Substitutions in a minibinder against a YolD-like protein

A methionine, greasy and flexible, sat in a loop of our target, the YolD-like protein from Brevibacillus. Next to it was an isoleucine, and nearby ran a helix bearing glutamates, histidines and further methionines. That was the site, and facing it was a helical minibinder of 63 residues. Nothing here was measured: every structure and every effect on binding came from a computed prediction.

The target had this sequence: MASKKDDIFGSMRFVLPEHRVLYVEHLEDEKLVPLPILEEDEMQEINSMMHESIHSNQAVRVNWWRSTKGELGIVDEASGWVQKIDMINQRVKLMNQEEVHWINMNQLLRMRWM

The binder began as: SPIIYKLYYALWKLLEALAKALKAAGLSREEIQKIMDYAMEKMYEFVGEVREIVEEAERRRRQ

Predicted starting complex, target first:
């Protein structure tokens, strides 16, 4: 087994509140992750779906990464239609009735048809 | 269609290489943008035509 969870000691490791003295500030950062690394077939699917969304009236649900602290950030989510692909700036414009999102292409993580 | 998805990805890679070549050739950002906008429109037209061919072939194969 390459790794095992320490379920027996989970409560002891979990209850180190002294290291959580900044957890009020940390609540805003609790889901921080580095930029996820995608497989090539995942990148292919995202690429193709953004092009398909421009040509269809079918909405997409999109997840993307956004830096908040150096190399760490959060995963955002929104639904809408891909309205423009800006190759020069490497960004995709996702639009819905409430918001416009300009998303860096190298930070797209997932795209699914709604 | 997996074929259409692979086609988009291959053509997108070609367009990325074109943009890099135009930048290396010294074209301005505005000139590159105009060329790339044109190239993307042609990509969509081509993929649309290929999609119709592939979908017809897939319907025949299921019959």
């Amino acid at each position: 087994m390459a790794s095992k969870k320490d379920d027996i000691f989970g409560s002891m490791r979990f209850v180190l509140p002294e290291h959580r003295v900044l957890y009020v500030e940390h609540l805003e950062d609790e889901k921080l992750v580095p930029l996820p690394i995608l497989e090539e077939d995942e990148m292919q699917e995202i690429n193709s779906m953004m092009h398909e969304s421009i040509h269809s009236n079918q909405a997409v649900r999109v997840n993307w990464w956004r830096s908040t602290k150096g190399e760490l950030g959060i995963v955002d989510e929104a639904s809408g239609w891909v309205q423009k692909i800006d190759m020069i700036n490497q960004r995709v414009k996702l639009m819905n009735q409430e918001e416009v999102h300009w998303i860096n292409m190298n930070q797209l993580l997932r795209m699914r048809w709604m | 269609s997996p074929i259409i998805y692979k086609l988009y990805y291959a053509l997108w890679k070609l367009l990325e290489a074109l943009a890099k070549a135009l930048k290396a050739a010294g074209l301005s950002r505005e000139e590159i943008q105009k060329i790339m906008d044109y190239a993307m429109e042609k990509m969509y037209e081509f993929v649309g035509e290929v999609r119709e061919i592939v979908e017809e072939a897939e319907r025949r194969r299921r019959q």

The loop methionine was the target's M87. In the starting model, the binder's first helix laid Y5, Y8 and Y9 along the target helix, while W12 reached both that helix and M87. The binder's L15, M36 and M40 also met M87, and its second helix touched target residues from I88 at one end to H51, E52 and H55 at the other. Each step was compared with the best design up to that point, which we will call the parent.

Step 1. Y44R, on the binder's second helix, brought a predicted gain in binding. The tyrosine had hydrogen-bonded to the target's H51 and rested against H51 and H55. Arginine kept all of that and added I54, perhaps because its long, flexible stem could settle along the helix. Contacts on the binder's first helix shifted too: Y8 gained a backbone hydrogen bond with the target's N47, and Y5 lost one with S48. The substitution was carried forward.

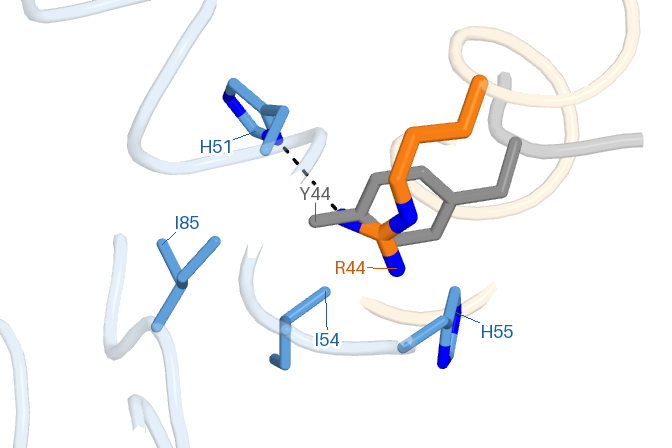
Y44R is shown with the old side chain in gray, the new one in orange, and the target's H51, I54, H55 and I85 in blue. Here and below, any dashes link polar atoms that lie close in one sampled model; the text counts only contacts that most of the models share.

Step 2. Q33R, also on the second helix, yielded a binder expected to grip far less firmly than the parent. The glutamine had only grazed the target's K84, D86 and I88, yet with arginine the binder could not be placed reliably. A positive charge near K84 may have been unwelcome, though no dependable structure was available to confirm it.

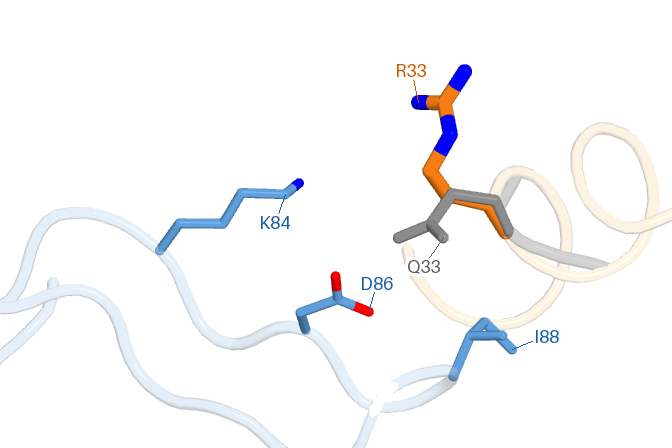
Q33R is laid onto the parent's pose beside the target's K84, D86 and I88.

Step 3. Once Y9I was in the first helix, predicted affinity was far lower. The tyrosine had lain across M43, Q44 and N47 of the target helix, and the variant found no convincing way to dock. Isoleucine is shorter and branches close to the backbone, so it probably could not cover the same surface.

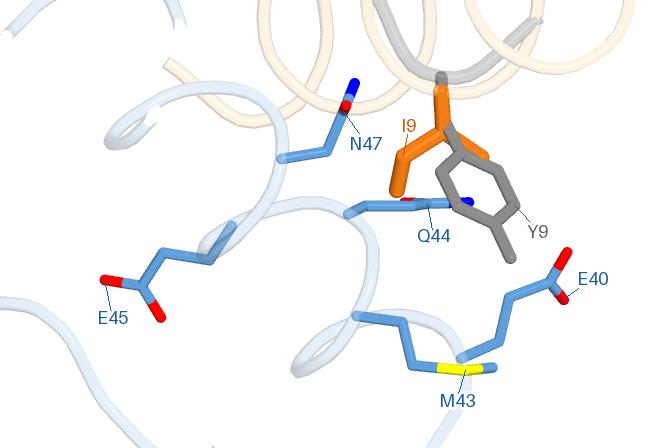
Y9I is overlaid on the parent's pose with the target's E40, M43, Q44, E45 and N47.

Step 4. E16F, on the first helix, was computed to be unfavorable for binding. Phenylalanine kept the glutamate's contact with the target's M87 and added Q90. Elsewhere, however, the binder's E41 and R44 lost their hydrogen bonds to the target's H55 and H51. Those losses may have outweighed the extra packing.

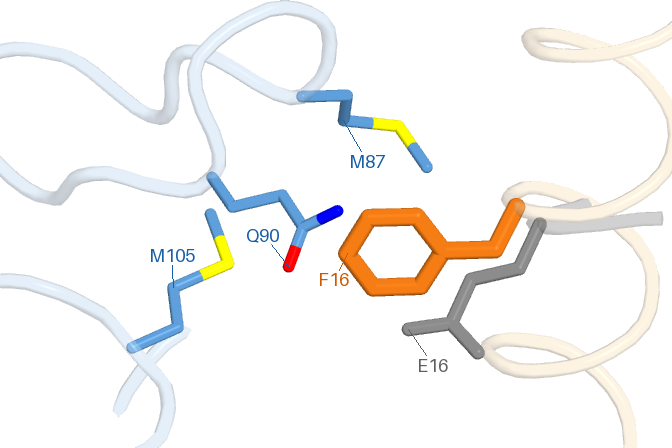
E16F appears with the target's M87, Q90 and M105.

Step 5. When introduced into the first helix, K6N severely impaired modelled binding. The lysine had merely brushed the target's Q44, but the variant had no trustworthy bound arrangement. The contacts did not explain this. Asparagine is a poor helix former, which offered one possible reason.

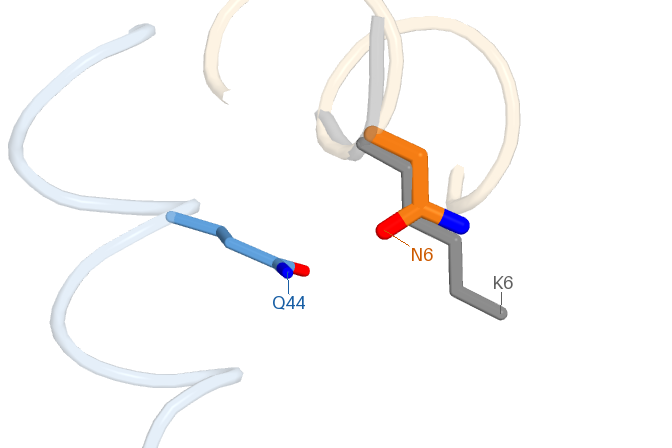
K6N is superimposed on the parent's pose near the target's Q44.

Step 6. R29L, on the second helix, brought a predicted loss in binding. Arginine had hydrogen-bonded to N89 in the target's loop, whereas leucine, with no polar tip, just skimmed I88. The bond from the binder's E41 to the target's H55 also disappeared. Leucine seemed to offer too little packing in exchange.

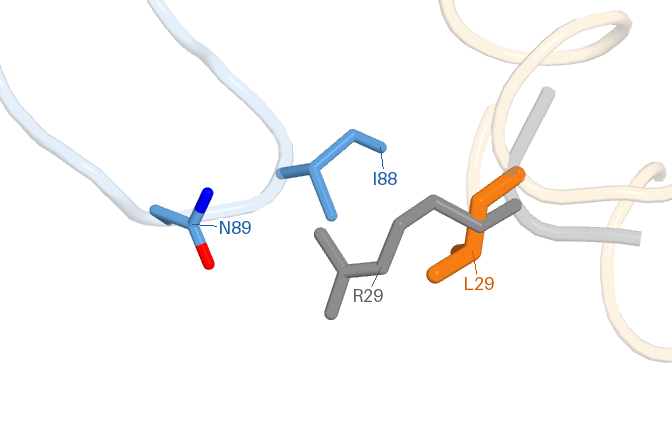
R29L is seen beside the target's I88 and N89.

Step 7. M36F and M40I, made together on the second helix, gave a binder predicted to hold on far more weakly. Both methionines had touched the target's M87, and M40 had also reached H51 and I85. With a rigid ring and a branched chain in their places, no reliable complex emerged. Flexibility may have mattered here, but neither substitution could be blamed individually.

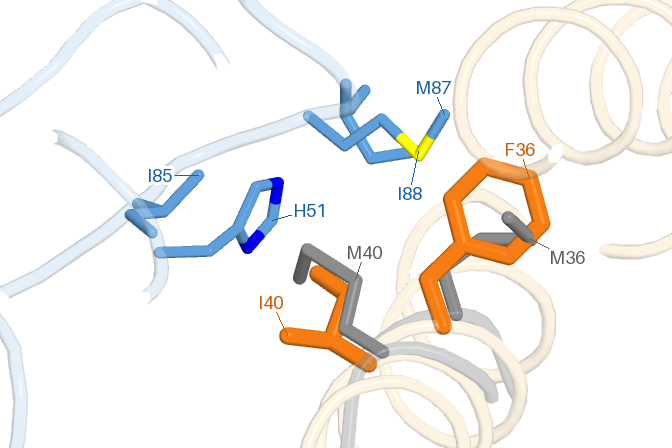
M36F and M40I are laid onto the parent's pose with the target's H51, I85, M87 and I88.

Step 8. With W12I in the first helix, expected affinity was lower. Tryptophan had spanned the site, touching the target's N47, M50, H51, I85, M87 and M105. Isoleucine kept only N47 and H51, and the binder's Y8 and Y9 lost their contacts with N47. New interactions, including a salt bridge from the binder's R29 to the target's D86, apparently could not make up for the missing ring.

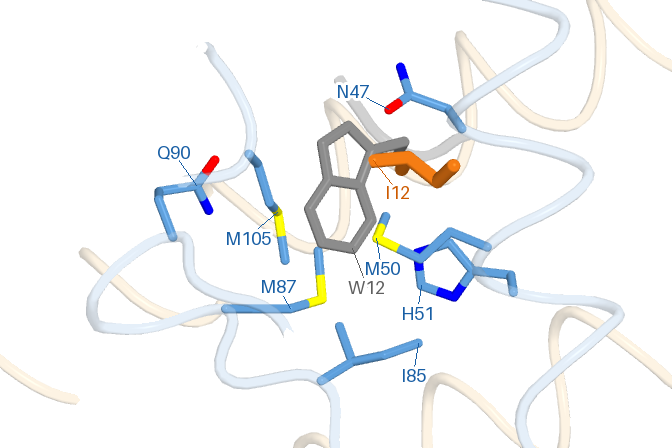
W12I is shown among the target's N47, M50, H51, I85, M87 and M105.

Step 9. Y9I and R44K, one on each helix, were together strongly unfavorable for predicted binding. In the parent, Y9 had covered the target's M43, Q44 and N47, while R44 had hydrogen-bonded to H51 and touched I54 and H55. The variant's placement was uncertain. Since Y9I alone had already done similar damage, this told us little about the lysine.

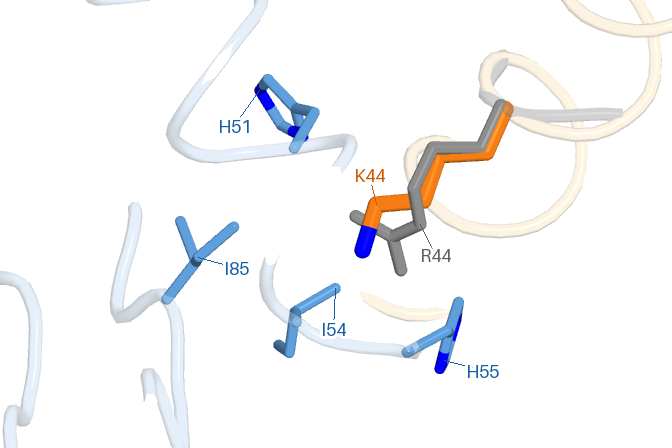
R44K is overlaid on the parent's pose with the target's H51, I54, H55 and I85.

Step 10. I32F, on the second helix, greatly impaired binding in the prediction. The isoleucine had nestled against the target's I88, and with phenylalanine no credible docking remained. Both side chains are hydrophobic, so the likelier difficulty was the size or shape of the ring.

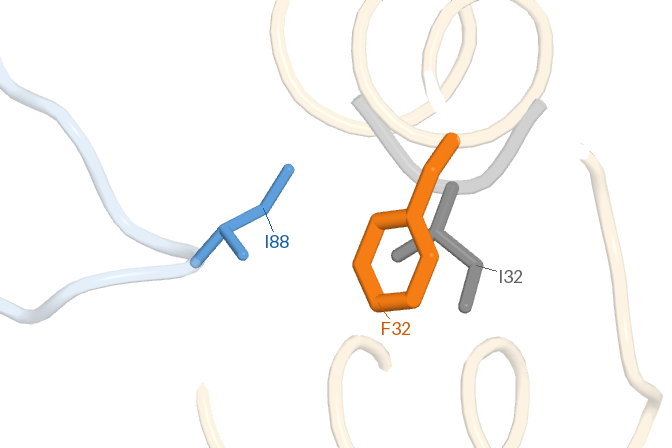
I32F appears next to the target's I88.

Step 11. Y9L led to a large predicted loss in binding. Again the tyrosine that had covered the target's M43, Q44 and N47 was gone, and again the binder had no well-defined position. Leucine is comfortable in helices, so isoleucine's branching was unlikely to be the whole story in step 3. The shared problem seemed to be the absence of a broad aromatic face.

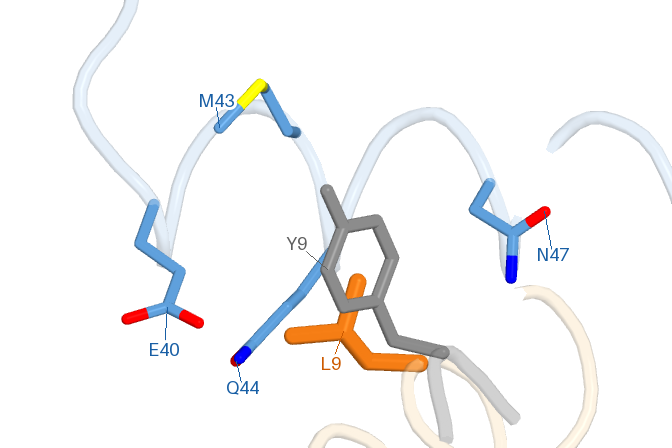
Y9L is superimposed on the parent's pose with the target's E40, M43, Q44 and N47.

Step 12. M36E produced a binder expected to hold the target far less firmly. The binder's methionine had leaned on the target's M87, and the glutamate variant could not be docked with any certainty. Taking a carboxylate out of water is costly, and a methionine neighbor would probably have offered little in return.

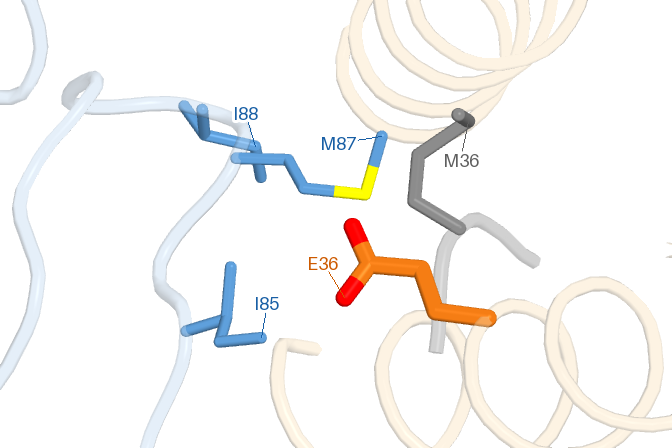
M36E is seen with the target's I85, M87 and I88.

Step 13. Once Y5D and A19L were both in the first helix, predicted affinity was far higher. Aspartate kept contact with the target's Q44 and E45 and made a hydrogen bond to S48, although it sat close to the like charge of E45. Alanine had made no steady contact, whereas leucine reached the target's M87 and I88, and the binder's R29 and Q33 now also settled against I88. Fuller burial of that hydrophobic loop was a plausible explanation, but neither substitution was tried alone. Both were carried forward.

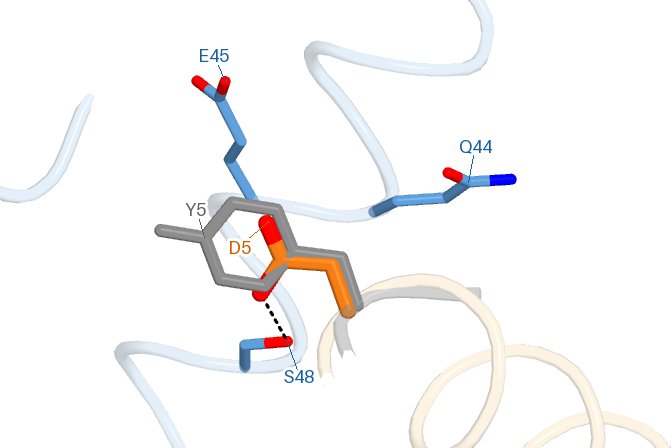
Y5D is shown beside the target's Q44, E45 and S48.

Step 14. M40V, on the second helix, was computed to be highly unfavorable for binding. Methionine had stretched across the target's H51, I85 and M87, while valine scarcely reached M87. The binder's W12 also lost the target's M50, R29 lost I88, and R44 lost its hydrogen bond to H51. The short side chain probably left a gap that loosened the surrounding interface.

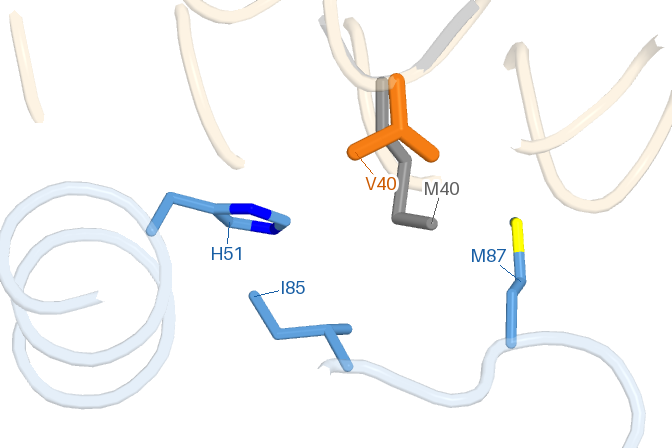
M40V appears with the target's H51, I85 and M87.

Step 15. Introduced together, L15Y and M40V sharply impaired modelled binding. The original residues had met the target's M87 from the first and second helices, and the variant gave no dependable complex. M40V had been very damaging by itself, so we could say only that tyrosine did not rescue it.

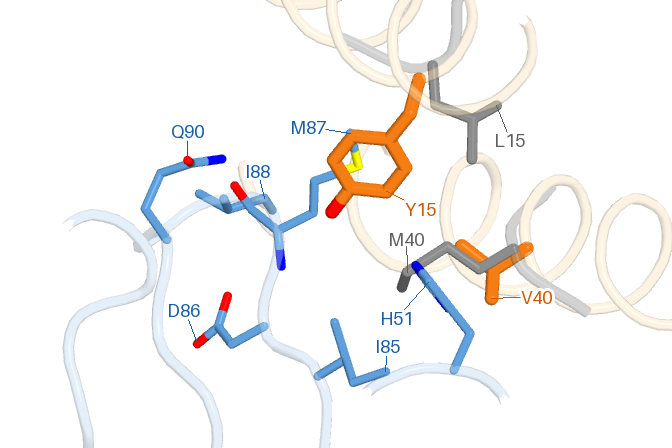
L15Y and M40V are laid onto the parent's pose with the target's H51, I85, D86, M87, I88 and Q90.

Step 16. W12F made essentially no difference to predicted binding. Phenylalanine kept the target's N47, M50, H51, M87 and M105, giving up only I85. Set beside the isoleucine of step 8, this suggested that a smaller aromatic ring could still bridge the target's helix and loop. The parent kept its tryptophan.

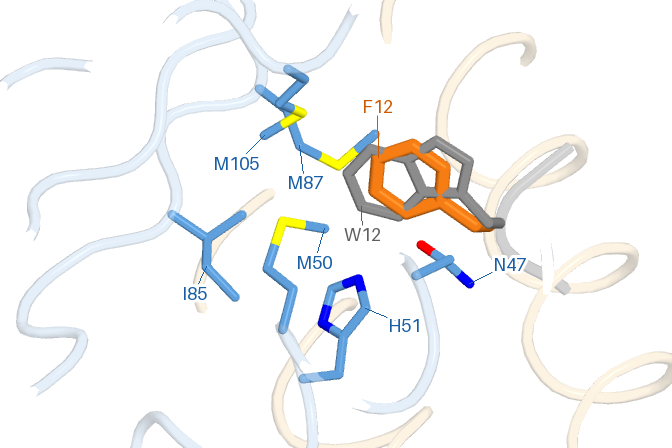
W12F is seen among the target's N47, M50, H51, I85, M87 and M105.

Step 17. Y9W yielded a binder predicted to grip more firmly than the parent. Tryptophan touched the same target residues as tyrosine, namely M43, Q44 and N47, while the binder's W12 lost contact with the target's M50 and I85. The contacts alone therefore did not explain the gain. A broader ring may have covered the patch better, which would fit the poor showing of isoleucine and leucine there. The substitution was carried forward.

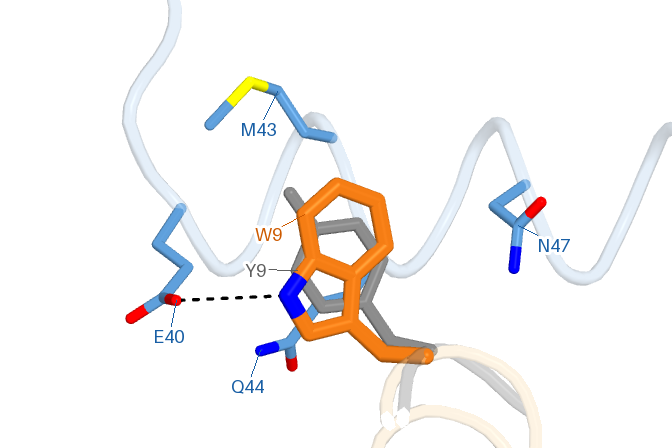
Y9W is shown with the target's E40, M43, Q44 and N47.

Step 18. With R29M in the second helix, expected affinity was about unchanged. In this parent the arginine rested on the target's I88 without its earlier hydrogen bond to N89, and methionine made the same contact. A long, unbranched chain seemed sufficient, although the less successful leucine had been tried in a different parent. Arginine stayed.

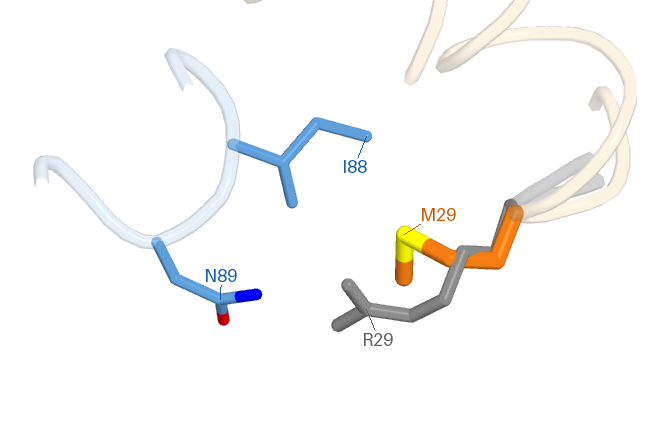
R29M appears beside the target's I88 and N89.

The best design overall was the one from step 17. It carried Y5D, Y9W, A19L and Y44R, its interface was modelled with confidence, and it was predicted to bind far better than the starting design.

Its sequence was: SPIIDKLYWALWKLLEALLKALKAAGLSREEIQKIMDYAMEKMREFVGEVREIVEEAERRRRQ

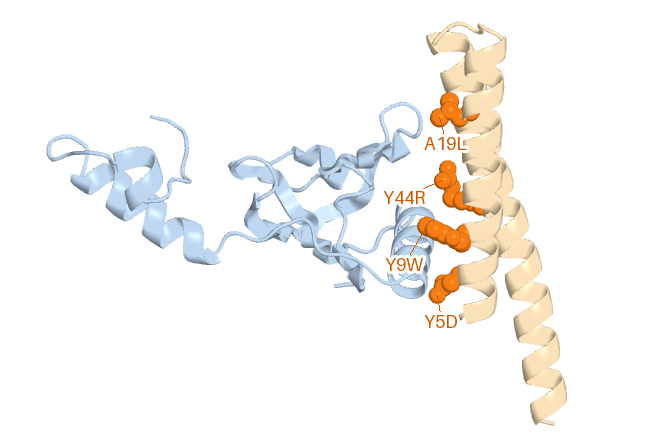
The whole final complex is shown with the target in pale blue, the binder in pale orange, and the side chains that differ from the start as orange spheres.

So what did this target want from a binder? Along the target helix, the predictions favored aromatic faces. At binder position 9, over the target's M43, Q44 and N47, tryptophan did better than tyrosine. At position 12, between the target's H51 and M87, either tryptophan or phenylalanine served.

Around the target's M87 and I88, they favored a collar of aliphatic side chains: the binder's L15, L19, I32, M36 and M40, with the reach of methionine at position 40 appearing especially important. Leucine at 19 was supported only as a pair with aspartate at 5. Toward the edges, the favored design made polar contacts. Arginine was preferred to tyrosine at position 44, beside the target's H51 and I54, and the binder's D37 and R51, which were never varied, formed salt bridges with the target's K84 and E52.

The predictions argued against trading the rings at positions 9 and 12 for branched aliphatic chains, shortening position 40, placing a negative charge at 36, or putting phenylalanine at 16 or 32. They also disfavored leucine at 29, asparagine at 6 and arginine at 33. Those last two were a reminder that a residue making only glancing contact with the target was not necessarily free to change.